Client: My target is a PTS EIIA type-1 domain-containing protein from Mycoplasmatota: MLLSFKKPIEGTYLDITHAKDDVFSQKLLGPGFVVKPINPQIVSPIYGKIKMIYPTHHAIAISNDEVDILIHVGLNETLRNPSYFKLHVSLHDEVKQGDLLLELLIKDLELKEQDLSTPVVFVQKKDFKILETNHDILTLDIKD

The starting binder is this nanobody: EVQLVESGGGLVQAGGSLRLSCVASGISLSEMLAAWYRQPPGNERDWVATILDSFTNYADSVKGRFTVSRDNAKNTLYLQMNSLEPEDTATYYCWDRWNRIWGQGTLVTVSS

This is the structural model for those sequences.
């Protein structure tokens, strides 16, 4: 299926197989990206609804009729604390592509010294291809 | 101390069903990224299924036959196994990503 996808985080995007964590790099939740962020803002990659906000606020999922997209900030246990995050949305909210979802409170995390590698996962999908890039908007072909 | 204890393994005929349990203590299931793995005799440990909150994913070899679920009130993770085949014979383990701990395993033997 074709998906209009806004890069939800400013940073360096690699295929998820480069994540330094076996759950994500082996695609045990699905294919996607791992991002090394340079800014604290996380925005919605799609038009959809907030399907999940993890109790520790480090993970959030946005869904439409065709895909669930999981954004999981960080790969270590130190980020499992809701005080490090500011939520701008609630569960079941409707969001537009580009709406602010989550913000890292970097004063508490010393962003430069923390590994904030962030998986962005197409849950339960098999693969994807980037067909086109226009600035920070990607056209993806998502495979079941 | 975080502990995972699997149970429900046993001998079952091909085509049969079995439900495995994994009881967690020292951590709430609602905070787990958990998985089921299995180790066939003489082989490496293979991934079976992953669960995070309401999201699940399955290995292709078990998709449609196995279902992972949980009961938060009992702090228990389940693996429902249907249409069992001899190739499903293995020791089954639950695993918690955050604490990187394994249960002791429960043996499932599927006879032809």
């Amino acid at each position: 299926m074709l998906l209009s996808f806004k890069k939800p985080i400013e940073g360096t995007y690699l295929d998820i197989t480069h994540a330094k964590d076996d759950v994500f790099s082996q695609k045990l939740l699905g294919p996607g990206f791992v991002v090394k962020p340079i800014n604290p803002q996380i925005v919605s990659p799609i038009y959809g609804k907030i399907k999940m906000i993890y109790p520790t606020h480090h993970a959030i999922a946005i869904s439409n009729d065709e895909v669930d997209i999981l954004i999981h900030v960080g790969l270590n246990e130190t980020l499992r604390n809701p005080s490090y995050f500011k939520l701008h949305v609630s569960l079941h909210d409707e969001v537009k592509q580009g709406d602010l979802l989550l913000e890292l409170l970097i004063k508490d995390l010393e962003l430069k010294e923390q590994d904030l590698s962030t998986p962005v996962v197409f849950v339960q999908k098999k693969d994807f291809k980037i067909l086109e890039t226009n600035h920070d908007i990607l056209t993806l072909d998502i495979k079941d | 101390e975080v502990q995972l204890v699997e149970s429900g393994g046993g001998l079952v005929q091909a085509g049969g069903s079995l439900r495995l349990s994994c009881v967690a203590s020292g951590i709430s299931l609602s905070e787990m990224l958990a998985a089921w793995y299995r180790q066939p005799p003489g082989n490496e440990r293979d991934w079976v299924a992953t669960i995070l909150d309401s999201f699940t994913n399955y290995a292709d070899s078990v998709k449609g036959r196995f279902t992972v679920s949980r009961d938060n009130a009992k702090n228990t993770l389940y693996l429902q196994m249907n249409s069992l085949e001899p190739e499903d014979t293995a020791t089954y383990y639950c695993w918690d990503r955050w604490n990187r701990i394994w249960g002791q395993g429960t043996l499932v033997t599927v006879s032809s």

How does it sit?

Consultant: With each chain numbered sequentially, CDR2 places L52 against target L29, Y54 and L70, and F55 against the target's strands. CDR1 hydrogen-bonds through its backbone to target Y54, while R97 in CDR3 forms a salt bridge with target D21. All structures and changes in binding here are predicted, not measured.

Client: Taking that as the parent, what about E31V, L52I, N57S and R97K?

Consultant: Predicted affinity is much lower, with no reliable pose. In the parent, N57 hydrogen-bonds to the backbone of target L28. Serine may not reach, but any of these mutations could be responsible.

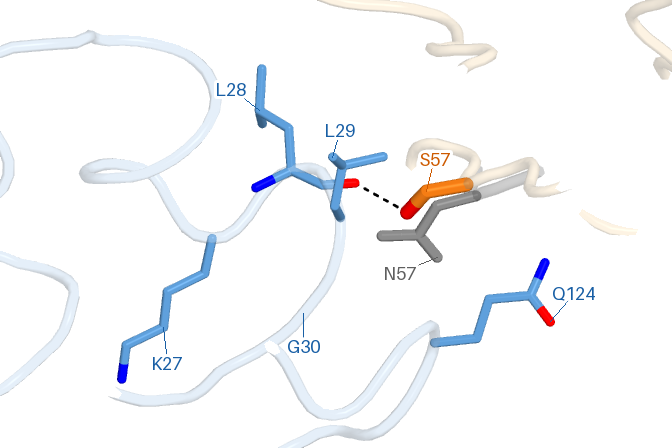
N57S near target L28 and Q124, with the old side chain gray, the new one orange and target residues blue. Each close-up shows one of several predicted models, with close polar atoms joined by dashes; some don't hold up in repeat predictions, and the text doesn't count them.

Client: And L52F, F55Y and N57E?

Consultant: This variant comes out far behind in the prediction and cannot be placed confidently. F55 normally touches target A61 and V123, where a hydroxyl may be unwelcome, though no mutation is isolated.

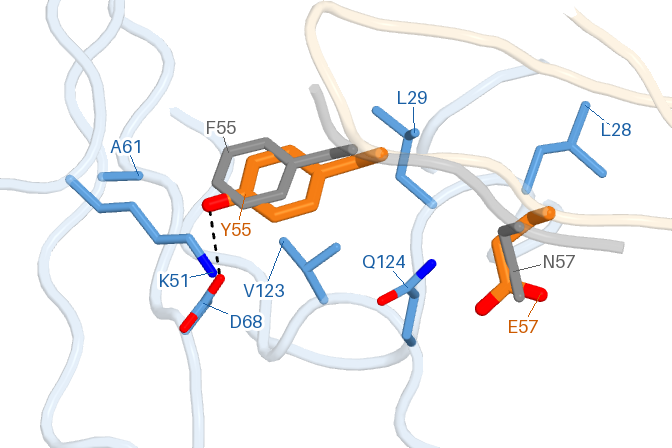
F55Y and N57E near target L28, A61, V123 and Q124.

Client: What does T50S do?

Consultant: Predicted binding is reduced, and the pose becomes uncertain. T50 rests on target L29, so its methyl group probably supplies useful packing.

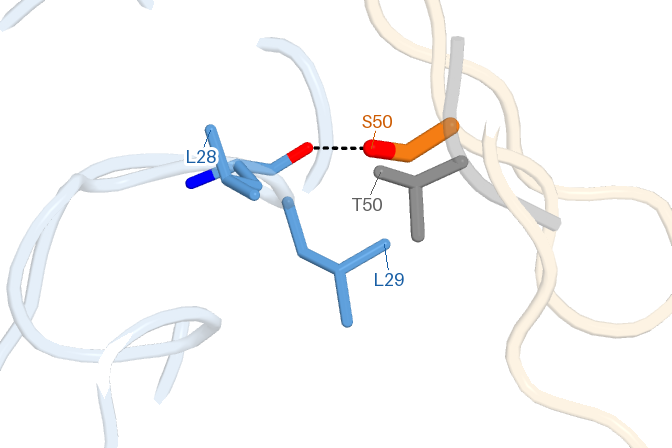
T50S beside target L28 and L29.

Client: How about L52R?

Consultant: It is predicted to be strongly deleterious. No dependable pose emerges, plausibly because arginine brings charge among target L29, Y54 and L70.

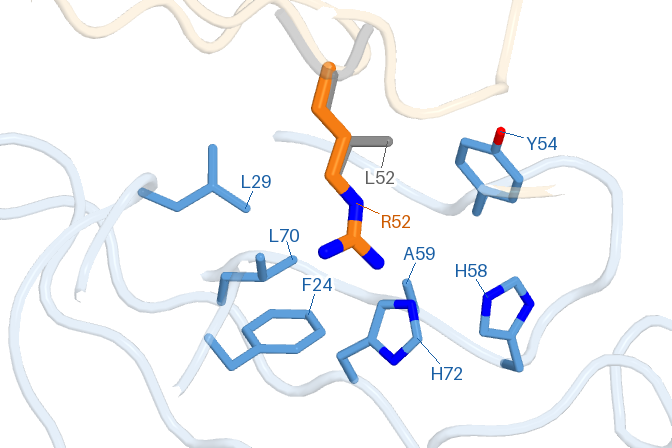
L52R overlaid on the parent's pose, near target L29, Y54 and L70.

Client: T50E, T56I and R100Y together?

Consultant: Predicted binding is greatly reduced, without a clear pose. R100 only grazes target D21, so likelier causes are the charge beside target L29 or losing T56's hydroxyl, which bonds to target Q124.

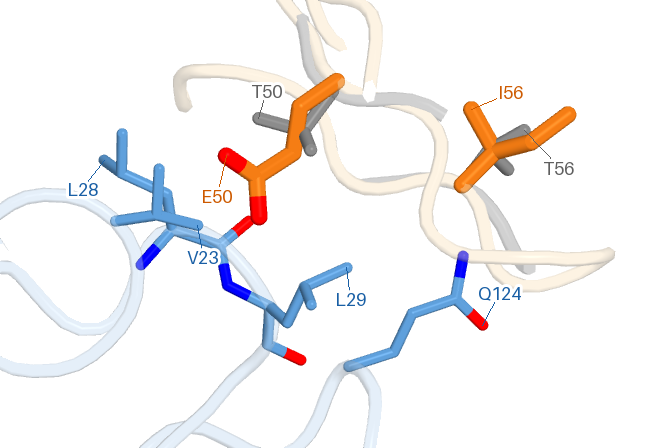
T50E and T56I overlaid on the parent's pose, near target L29 and Q124.

Client: And T56Y alone?

Consultant: It is predicted to be neutral, so the parent stays. The backbone hydrogen bond to target Q124 survives, suggesting that the lost side-chain bond is dispensable.

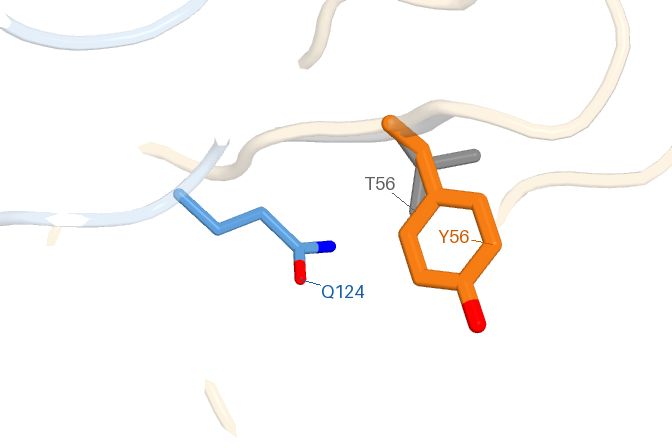
T56Y beside target Q124.

Client: What happens with L52N?

Consultant: Predicted affinity is far lower, and the placement is unresolved. Asparagine is roughly leucine's size but polar, which suggests this patch needs a hydrophobic partner.

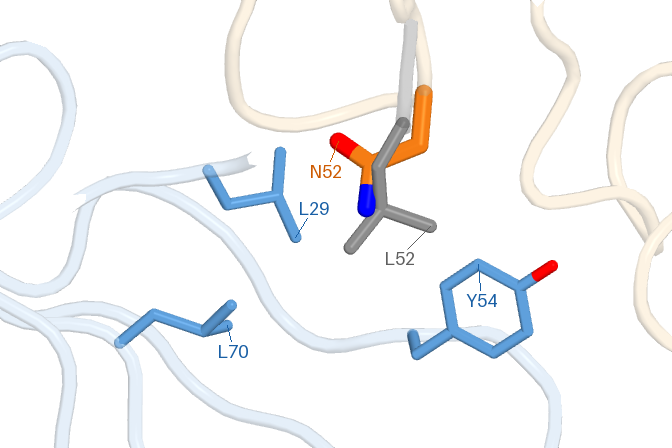
L52N overlaid on the parent's pose, near target L29, Y54 and L70.

Client: What about E31I in CDR1?

Consultant: Predicted binding is essentially unchanged, and the mutation is not kept. Isoleucine retains the backbone bond to target Y54 and adds packing against Y54 and P55, without evident benefit.

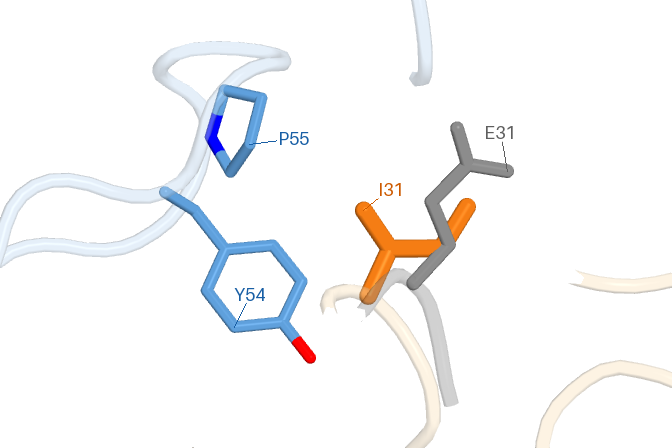
E31I beside target Y54 and P55.

Client: And L52F by itself?

Consultant: The modelled interface improves, making this the parent. Phenylalanine keeps leucine's contacts and also reaches target A59 and H72, apparently filling the hydrophobic site more completely. Binder S30 gains a backbone bond to target Y54.

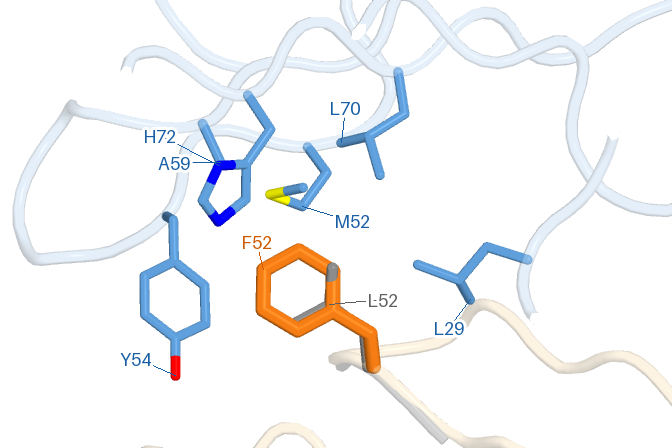
L52F among target L29, Y54, A59, L70 and H72.

Client: How do F55L, N57D, R97Y and R100L fare?

Consultant: They come out far behind in the prediction, with no trustworthy pose. Tyrosine cannot replace R97's salt bridge to target D21, and aspartate lacks the donor N57 offers the target backbone. Either could matter.

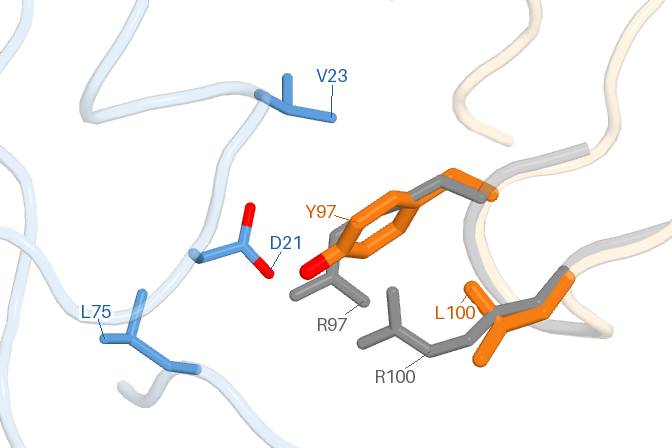
R97Y and R100L overlaid on the parent's pose, near target D21 and V23.

Client: What does D53E do?

Consultant: Predicted affinity is lower. The longer side chain still touches target M52 and adds Y54, so the contacts don't explain the loss.

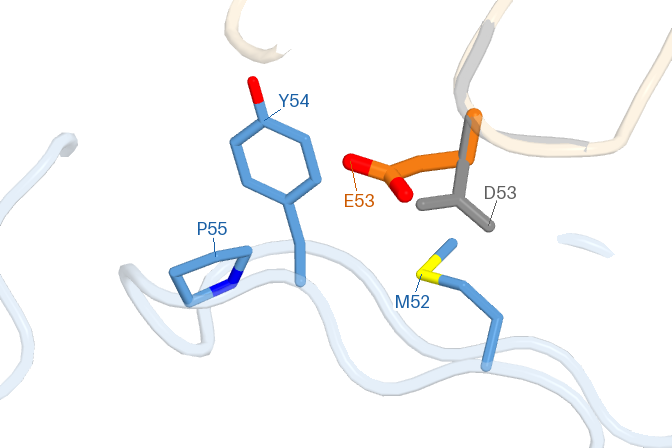
D53E beside target M52 and Y54.

Client: S30A, F52G, D53L and T56K?

Consultant: The set is predicted to be highly deleterious, leaving the pose in doubt. Glycine removes the whole ring from the hydrophobic site, a plausible cause, although the other mutations may contribute.

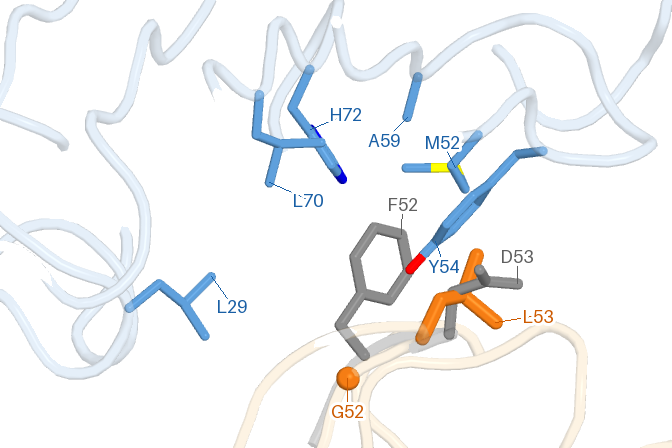
F52G and D53L near target L29, M52, Y54 and L70.

Client: And E31D, F52L and R97K?

Consultant: The modelled interface deteriorates. Leucine gives up target A59 and H72, consistent with the earlier comparison at this position. Lysine keeps the salt bridge but loses a bond to the backbone of target L75, while binder D31 preserves its backbone bond.

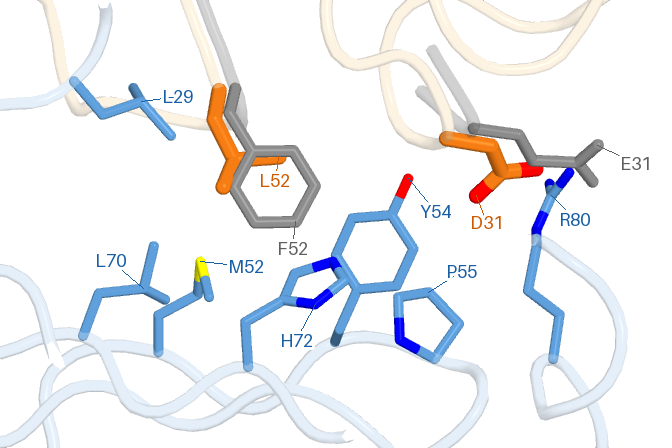
F52L and E31D near target Y54, P55, L70 and H72.

Client: What about F55L alone?

Consultant: Predicted affinity is higher, and this becomes the parent. Leucine keeps target K51, M52, A61 and V123 and trades acidic D68 for L70, probably a better hydrophobic match. The gain comes despite R97 losing its bond to target L75.

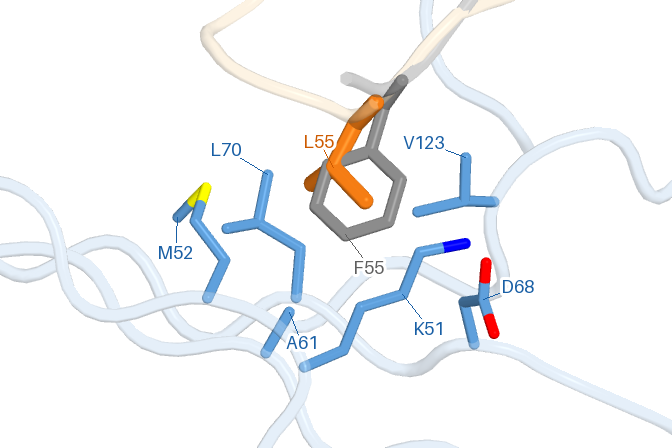
F55L among target K51, M52, A61, D68, L70 and V123.

Client: F52I, D53Y, L55W and N99Y?

Consultant: Predicted binding is sharply reduced. Isoleucine loses target M52, A59 and H72, and tryptophan loses M52 and L70 while hydrogen-bonding to D68. Binder Y53 loses target Y54, and binder Y99 makes little contact. Hydrogen bonds from binder S30, E31 and T50 also disappear, suggesting a poorer overall seat.

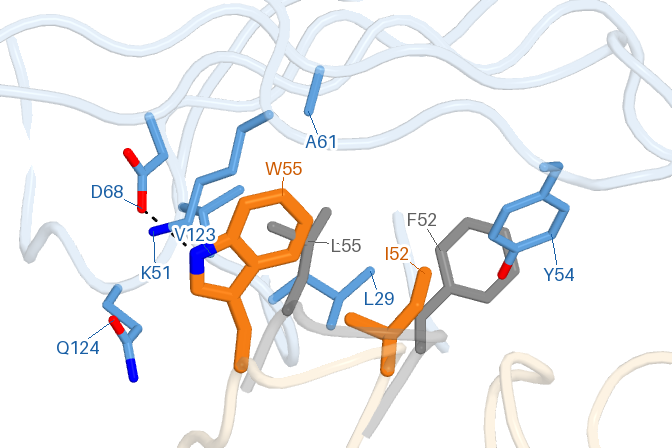
L55W and F52I near target L29, Y54, D68 and V123.

Client: How about E31H, S54V and R100D?

Consultant: This variant comes out ahead in the prediction and becomes the parent. Valine packs against target K51 and M52, which serine only brushes. Binder H31 keeps the backbone bond to target Y54 but not R80, D100 has no stable contact, and W98 shifts from target H72 to Y54 and H58. The valine may help, but its share is unknown.

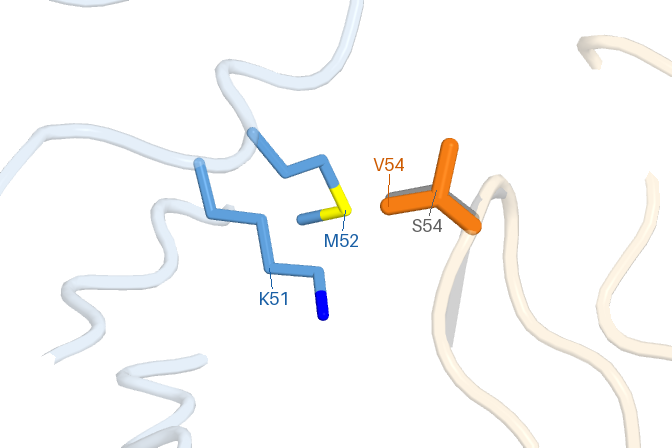
S54V beside target K51 and M52.

Client: And S30E, M32D, R97K and W98D?

Consultant: Together they are predicted to be beneficial, and all carry forward. D98 replaces tryptophan packing with a salt bridge to target R80, while K97 keeps the bridge to target D21. Binder positions 30 and 32 lose their backbone bonds to target Y54, but H31 now packs against that tyrosine and target P55. Charge pairing is a plausible but unisolated explanation.

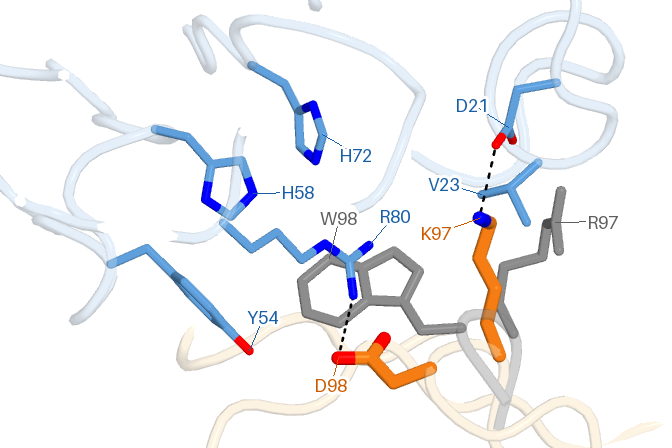
W98D and R97K near target D21, V23 and R80.

Client: What about F52Y, V54Q, T56L and D98L?

Consultant: The modelled interface deteriorates greatly. The leucines forfeit the salt bridge to target R80 and the hydrogen bonds to Q124. Glutamine swaps packing for a bond to the backbone of target K51. Tyrosine bonds to target H72 but loses A59. These new polar contacts apparently cannot offset the losses.

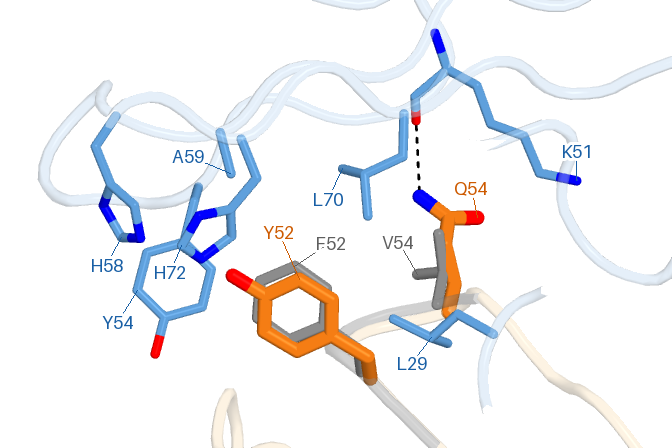
F52Y and V54Q near target K51, A59 and H72.

Client: Which design is best overall?

Consultant: The one carrying S30E, E31H, M32D, L52F, S54V, F55L, R97K, W98D and R100D. Its predicted affinity is far higher than the starting design's, and its interface is confidently modelled.

Its sequence is: EVQLVESGGGLVQAGGSLRLSCVASGISLEHDLAAWYRQPPGNERDWVATIFDVLTNYADSVKGRFTVSRDNAKNTLYLQMNSLEPEDTATYYCWDKDNDIWGQGTLVTVSS

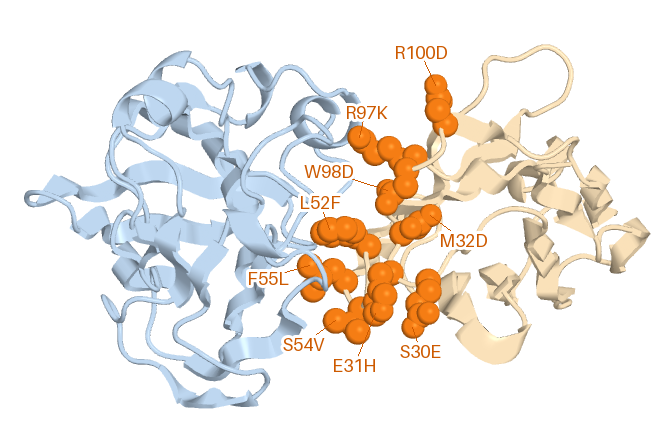
The final complex, with the target pale blue, the binder pale orange and the mutated side chains as orange spheres.

Client: What does this target want from a binder?

Consultant: The predictions favor a hydrophobic CDR2 core: phenylalanine at 52 against target L29, Y54, A59, L70 and H72, and leucine at 55 against the strands. Single mutations support both, as well as keeping T50 and D53. Around that core, they favor N57 bonding to target L28 and, on evidence from combined mutations only, valine at 54, a positive residue at 97 facing target D21 and aspartate at 98 facing target R80. Binder positions 31 and 56 bond through their backbones and tolerate some variation. The main things to avoid are charged, polar or tiny side chains at 52 and, less certainly, extra bulk at 55 or broken CDR3 salt bridges.